Q: What is the target?

A: It is a Peptidase M15A C-terminal domain-containing protein from Betaproteobacteria, possibly just one domain of it.

Q: Where does the binder sit?

A: The starting design, an 84-residue minibinder, lies against target strands and neighbouring loops that mix hydrophobic, polar and charged side chains. Nothing here is measured in a laboratory: structures and outcomes alike come from computer prediction.

Q: These are the sequences.

Target: MNTSPQLSPHFSLREFTASQTAALYNIDNSLPVNMLENAAYTCEQLEKVRAILGNNPLIITSGWRNPALNKAVGGSASSDHATARAVDIRCPKFGTARTIARTLAASNIEFDQLILESPTLPSAWVHIGFRKGANRRQVLTKFAGNKTYFAGIK

Starting binder: MTDDEDNTIYVHVDDLEDAREAISPELRALLSPAGRATLLAALSRIRAGLLSPAERSVREARYPFRLRDADGVERDITYVFFRQ

Predicted structure:
């Protein structure tokens, strides 16, 4: 059944690297060997996220981004996606992106960044990033069309 | 209880093409033209420093401001410039 290697019990390499943008632009977004440690750690933390969200399936809309993909989506040069340290997620069976963000922010899970993205749009998502031993627990909201971030979940 | 979240503006330094983008529409509307120019000058110097080789590894830095809005009300605003 599962033809993709697992990074953790519920998260495969395929879903951590899959990208509609990569497919559209024919970008090979394979995970390099030197990112496996980061990817495995990120997916280990995502197992905790999944549990906090009621053991509902997470949809990873963006995980690892190689340099070409990161440029294509307009990602920053220092994006944690570009080192396999972050994911963009949705969990429709649990709730909206805002509900997910509020739930994770209220939990004791350790994270570096938790960002509610575009919460007024149907395409809203949650960005969560992990830096082992260096987590800041930043909680932010970014509205579409604005380059600044609000503190907290709005 | 203190809630400084409403007085703190987060800016992803590597996402800015221009320091003007660090001034939100809400803050721009709050400030006089002179206040906006003063804030922009300060934010421009901060951004240039954080993009320099000497500060490229800085993941987060806080910059407090005391600003006077267009109505003369003093406000404490903290900018946090961050990287991932």
């Amino acid at each position: 059944m599962n033809t993709s290697p697992q990074l953790s019990p519920h998260f495969s390499l395929r879903e951590f690297t899959a990208s509609q943008t990569a497919a559209l632009y024919n970008i090979d977004n394979s995970l390099p060997v030197n990112m496996l440690e980061n990817a495995a750690y990120t997916c280990e933390q995502l197992e905790k996220v999944r549990a906090i969200l009621g053991n509902n399936p997470l949809i990873i809309t963006s995980g690892w981004r190689n340099p070409a993909l990161n440029k294509a989506v307009g990602g920053s040069a220092s994006s944690d996606h570009a080192t396999a340290r972050a994911v963009d997620i949705r969990c429709p069976k649990f709730g909206t992106a805002r509900t997910i963000a509020r739930t994770l922010a209220a939990s004791n899970i350790e994270f570096d960044q938790l960002i509610l993205e575009s919460p007024t749009l149907p395409s809203a998502w949650v960005h969560i990033g992990f830096r082992k031993g260096a987590n800041r627990r930043q909680v932010l909201t970014k509205f579409a069309g604005n380059k600044t971030y609000f503190a907290g979940i709005k | 209880m203190t809630d400084d979240e409403d007085n703190t503006i987060y800016v992803h330094v590597d996402d800015l093409e221009d320091a003007r983008e660090a001034i939100s529409p809400e803050l721009r509307a709050l400030l006089s033209p002179a206040g906006r120019a003063t804030l922009l000058a300060a934010l421009s110097r901060i951004r240039a420093g954080l993009l320099s080789p000497a500060e490229r590894s800085v993941r987060e830095a806080r910059y407090p401001f005391r600003l006077r809005d267009a109505d003369g009300v003093e406000r404490d605003i903290t900018y946090v410039f961050f990287r991932q």

Each mutant is compared with the parent sequence, the best design so far. Does E60D improve or worsen binding?

A: It improves predicted binding and joins the parent sequence. On the binder's second strand, Glu60 hydrogen-bonds to target Gln138. Asp60 keeps that bond and adds a salt bridge to target Arg136, so the shorter side chain seems to place its charge better.

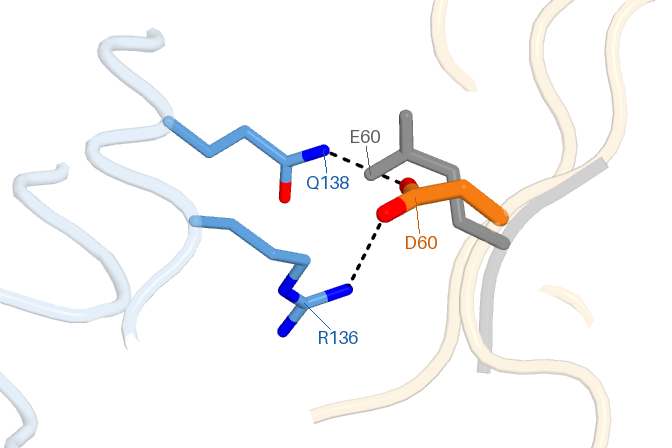
E60D beside target Arg136 and Gln138, with the old side chain gray, the new one orange and target residues blue. Only one of the repeated predictions is pictured each time, with dashes for its possible hydrogen bonds; the discussion ignores those that don't recur across predictions.

Q: Say whether R59F hurts or helps.

A: It hurts predicted binding badly. In a binder loop, Arg59 forms a salt bridge with target Asp112, hydrogen-bonds to the backbone of target Ala134, and lies against target Arg131 and Arg136 despite their like charge. Phenylalanine, with no charge or side-chain donors, keeps only a backbone hydrogen bond to Arg136.

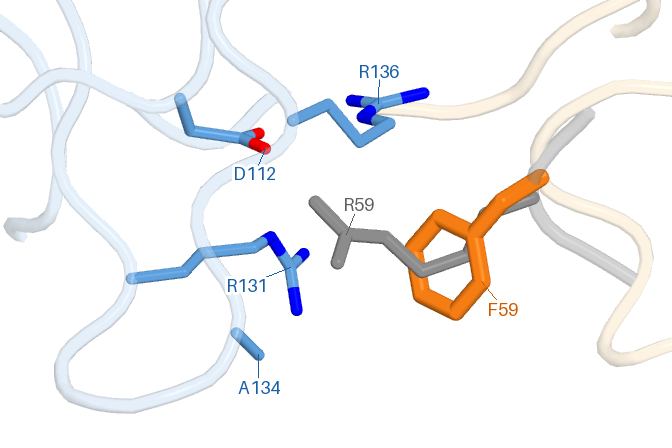
R59F with target Asp112, Arg131, Ala134 and Arg136.

Q: Does E21V reduce the binder's hold?

A: Yes, the predicted hold is reduced. Both residues rest against target Lys147 from a binder loop, but valine lacks the negative charge that probably suits that lysine. Binder Asp15 also loses its backbone hydrogen bond to Lys147.

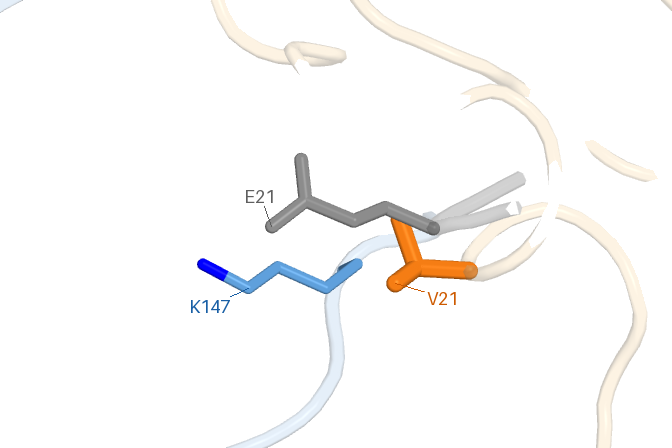
E21V with target Lys147.

Q: Tighter or looser after D15Y?

A: Neither, really, in the prediction, so the parent sequence stands. This binder loop position trades its backbone hydrogen bond to target Lys147 for packing on target Gly75 and Ser76 and a bond to the Ser76 backbone. Gains and losses apparently cancel.

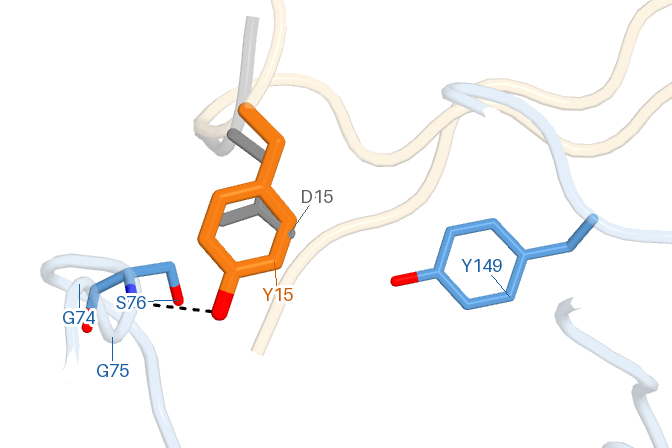
D15Y with target Gly74, Gly75, Ser76 and Tyr149.

Q: Would skipping R59Y mean missing a better binder?

A: No, predicted binding declines sharply. Tyrosine lies against both target arginines and hydrogen-bonds to Arg131, but loses the links to target Asp112 and Ala134. Filling the space seems a poor substitute for pairing the charge.

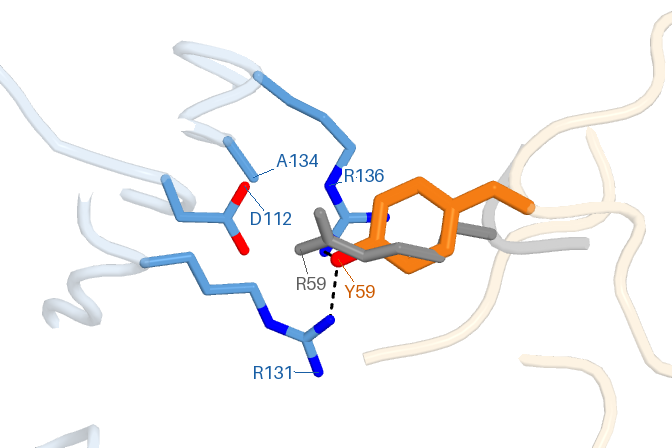
R59Y with target Asp112, Arg131, Ala134 and Arg136.

Q: Do D15R, A22V and F82Y together improve or worsen binding?

A: They greatly worsen predicted binding. In the parent sequence, Asp15 bonds to target Lys147, Ala22 grazes target Thr148 from a loop, and Phe82, on the third strand, packs against target Leu140 and Tyr149. The mutant has no reliable placement, and no single replacement can be blamed.

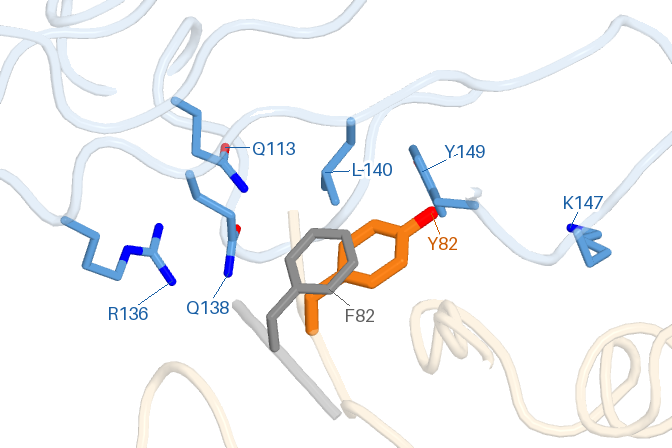
F82Y, with the mutant laid onto the parent's pose, near target Gln138, Leu140 and Tyr149.

Q: Does Q84R hurt or help?

A: It hurts predicted binding. The binder's terminal Gln84 hydrogen-bonds to target Gln113 and the Asp80 backbone, and its own backbone bonds to target Arg131. Arginine gives up those bonds and reaches target Ile115, His127 and Tyr149, forming a salt bridge with target Glu117. The original polar network appears to be worth more.

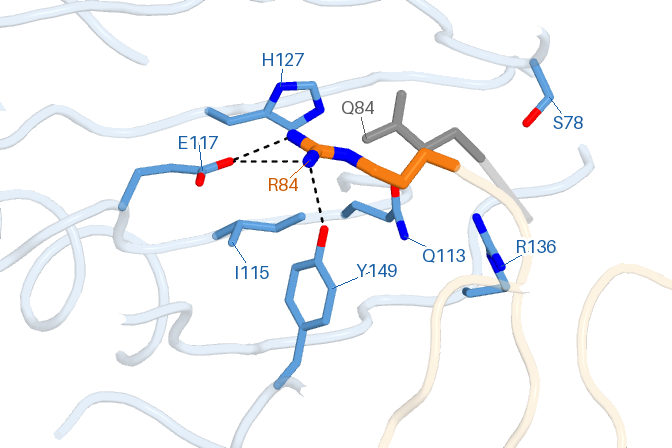
Q84R with target Gln113, Ile115, Glu117, His127 and Tyr149.

Q: Does F82L weaken the hold?

A: Yes, the predicted hold is far weaker, and the binder finds no convincing position. Leucine is hydrophobic too, but may lack the broad, flat face that Phe82 lays against target Leu140 and Tyr149.

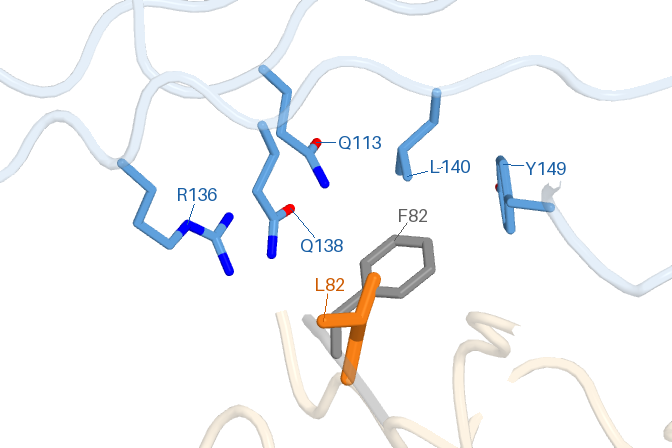
F82L with target Gln138, Leu140 and Tyr149.

Q: Is binding tighter or looser with Y10I?

A: Much looser, as modelled. On the binder's first strand, isoleucine keeps the backbone pairing with target Tyr149 and the packing on target Leu140, Tyr149 and Ala151. It loses target Gln138, while binder Glu5, His12 and Asp15 each lose a contact. Branching close to the backbone may unsettle the fit.

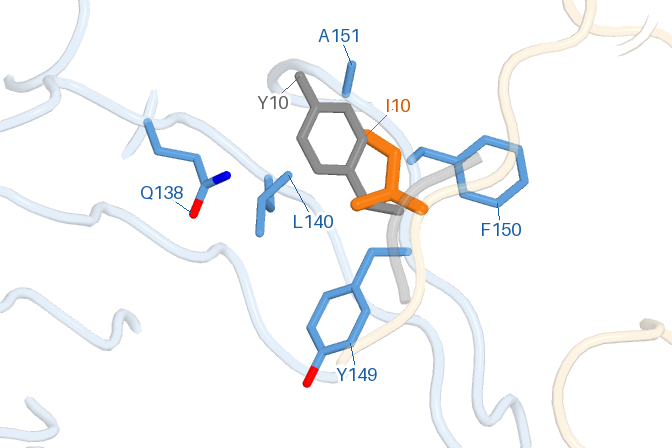
Y10I with target Gln138, Leu140, Tyr149 and Ala151.

Q: Would leaving out R83D forfeit a better binder?

A: No, predicted binding declines. Arg83, in the binder's tail, bonds through its backbone to target Arg136. Aspartate only brushes that residue and target Ser78, and binder Arg59 also loses its backbone bond to Arg136. New hydrogen bonds from binder Asp14 and Asp15 apparently do not compensate.

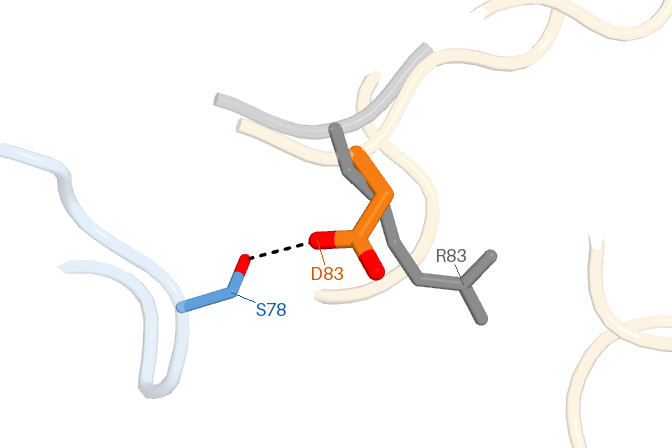
R83D with target Ser78.

Q: Can you tell me whether R59S improves or worsens binding?

A: It worsens predicted binding severely. Serine seems too short to reach target Asp112 and keeps none of arginine's contacts. Neighbouring binder Asp60 also loses its hydrogen bond to target Gln138.

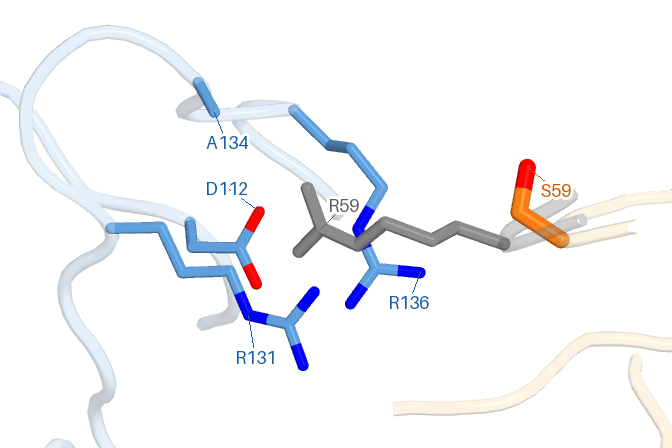
R59S with target Asp112, Arg131, Ala134 and Arg136.

Q: Say whether H12N hurts or helps.

A: It helps predicted binding and joins E60D in the parent sequence. On the first strand, His12 hydrogen-bonds to target Ser76 and packs against target Tyr149. Asparagine keeps only the hydrogen bond, so the contacts do not explain the gain.

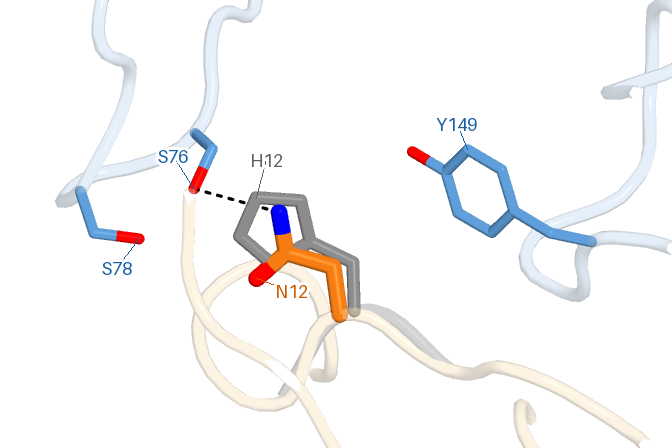
H12N with target Ser76, Ser78 and Tyr149.

Q: Does F82K reduce the hold?

A: Yes, the predicted hold is reduced. Lysine's hydrocarbon stem still touches target Leu140 and Tyr149, but the contact with target Gln113 goes. Binder Arg59 and Gln84 also lose backbone hydrogen bonds, suggesting that the ring helps seat this whole region.

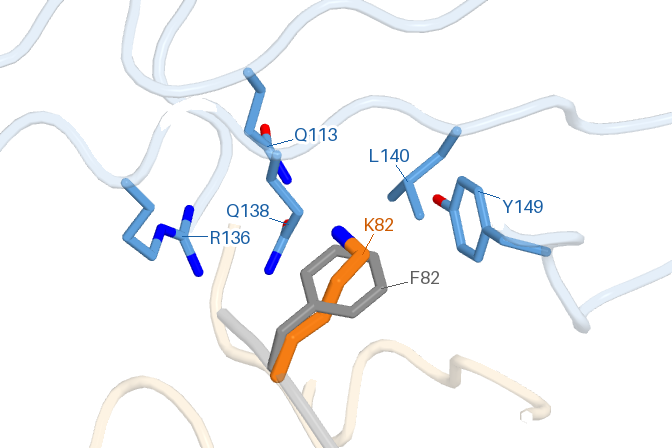
F82K with target Gln113, Leu140 and Tyr149.

Q: Tighter or looser after Y10M, D15E and E21D together?

A: Tighter, as predicted, and all three enter the parent sequence. Unbranched Met10 preserves tyrosine's packing and backbone pairing. The longer Glu15 swaps a backbone bond to target Lys147 for packing and a hydrogen bond with target Tyr149. Asp21 still touches Lys147, though without the salt bridge Glu21 makes in the preceding design. Binder Phe82 and Gln84 also gain contacts. No replacement can be credited alone.

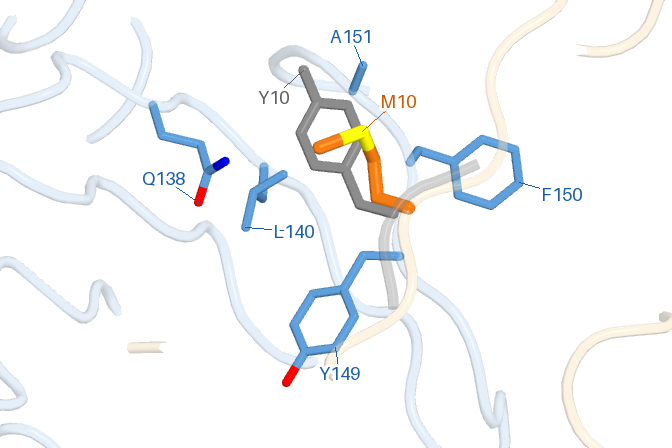
Y10M with target Leu140, Tyr149 and Ala151.

Q: Would passing over R59I mean missing a better binder?

A: No, predicted binding drops steeply. Isoleucine cannot pair with target Asp112 and makes no lasting contact with the target. As with the other substitutes here, the missing long, positive side chain is the likely cause.

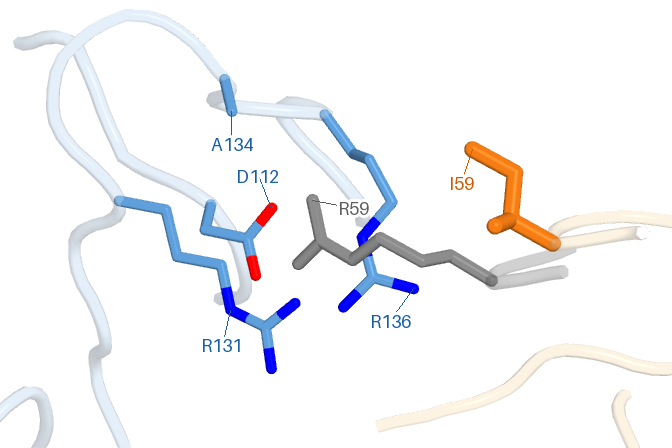
R59I with target Asp112, Arg131, Ala134 and Arg136.

Q: Do M10T, D21Q and F82T together improve or worsen binding?

A: They greatly worsen predicted binding, leaving no dependable placement. Both binder side chains covering target Leu140 and Tyr149 become small and polar, and the charge beside target Lys147 disappears. Lost hydrophobic cover is a plausible cause, but the effects cannot be separated.

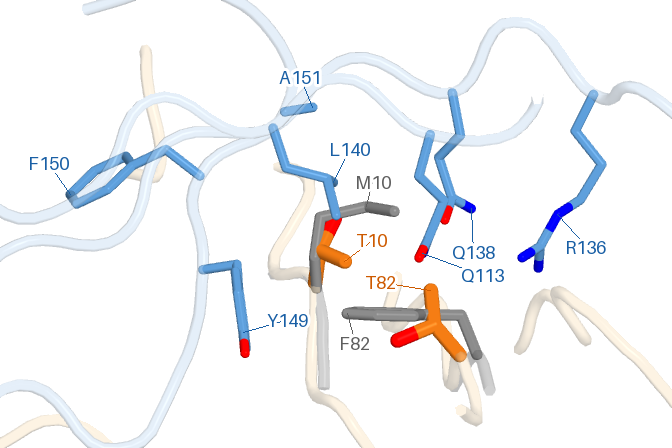
M10T and F82T, with the mutant laid onto the parent's pose, near target Leu140, Tyr149 and Ala151.

Q: Does R83Q hurt or help?

A: It hurts predicted binding. The backbone bond to target Arg136 survives, so this position's own contacts do not explain the decline. Binder Gln84 loses its hydrogen bond to target Ser79 and its packing on target Gln113, so arginine may help position the tail.

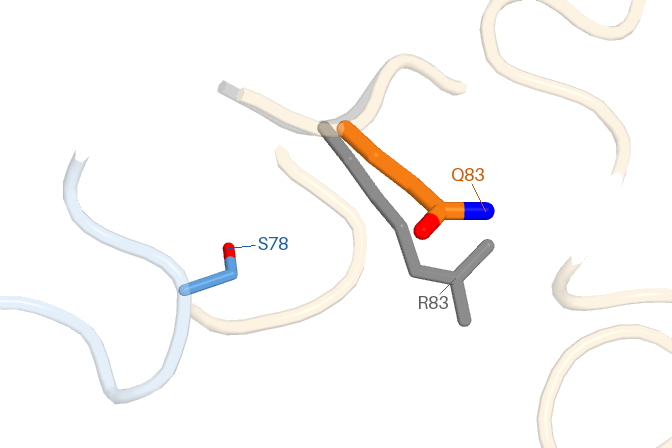
R83Q with target Ser78.

Q: Do D6T, R83E and Q84N together reduce the hold?

A: Yes, the predicted hold is greatly reduced. Thr6, in the binder's first helix, loses aspartate's salt bridge to target Lys154. Glu83 keeps the backbone bond to target Arg136, while the shorter Asn84 shifts from target Ser79, Asp80 and Gln113 toward Ser76 and Ser78. Binder Arg59 also loses its salt bridge to target Asp112. Any of the replacements could contribute.

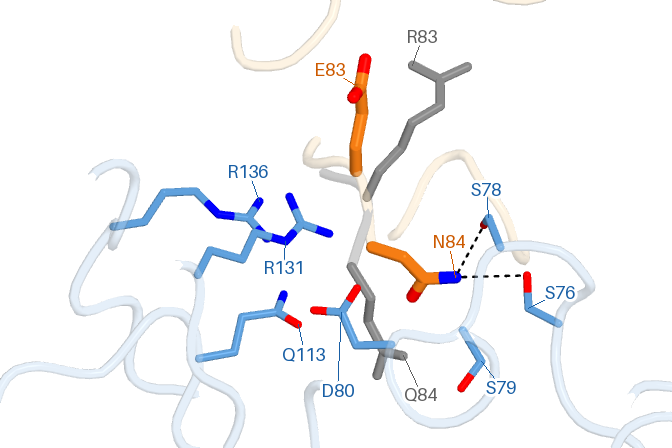
Q84N and R83E with target Ser76, Ser78, Ser79, Asp80, Gln113, Arg131 and Arg136.

Q: Which design is best overall?

A: The one carrying Y10M, H12N, D15E, E21D and E60D. Its interface is modelled with confidence, and its predicted binding is far better than the starting design's.

Final binder: MTDDEDNTIMVNVDELEDARDAISPELRALLSPAGRATLLAALSRIRAGLLSPAERSVRDARYPFRLRDADGVERDITYVFFRQ

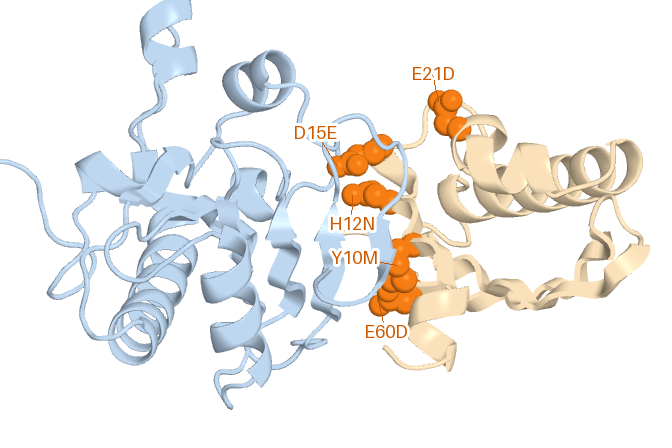
The final complex, with the target pale blue, the binder pale orange and side chains that differ from the start as orange spheres.

Q: What does this target want from a binder?

A: The predictions favor binder Arg59 paired with target Asp112, and a short acid at binder position 60 to meet target Arg136 and Gln138. Over target Leu140 and Tyr149, they favor Phe82 and either methionine or tyrosine at position 10, on a binder strand whose backbone pairs with Tyr149.

Around that core, they favor binder Asn12 near target Ser76, an acid at position 21 beside target Lys147, and Arg83 and Gln84 in the tail. Position 15 appears more tolerant, with glutamate reaching target Tyr149 in the best design.

They argue against aromatic, aliphatic or small replacements for Arg59, isoleucine at position 10, valine at 21, giving up the Phe82 ring, and altering the two terminal residues, even when that creates new contacts.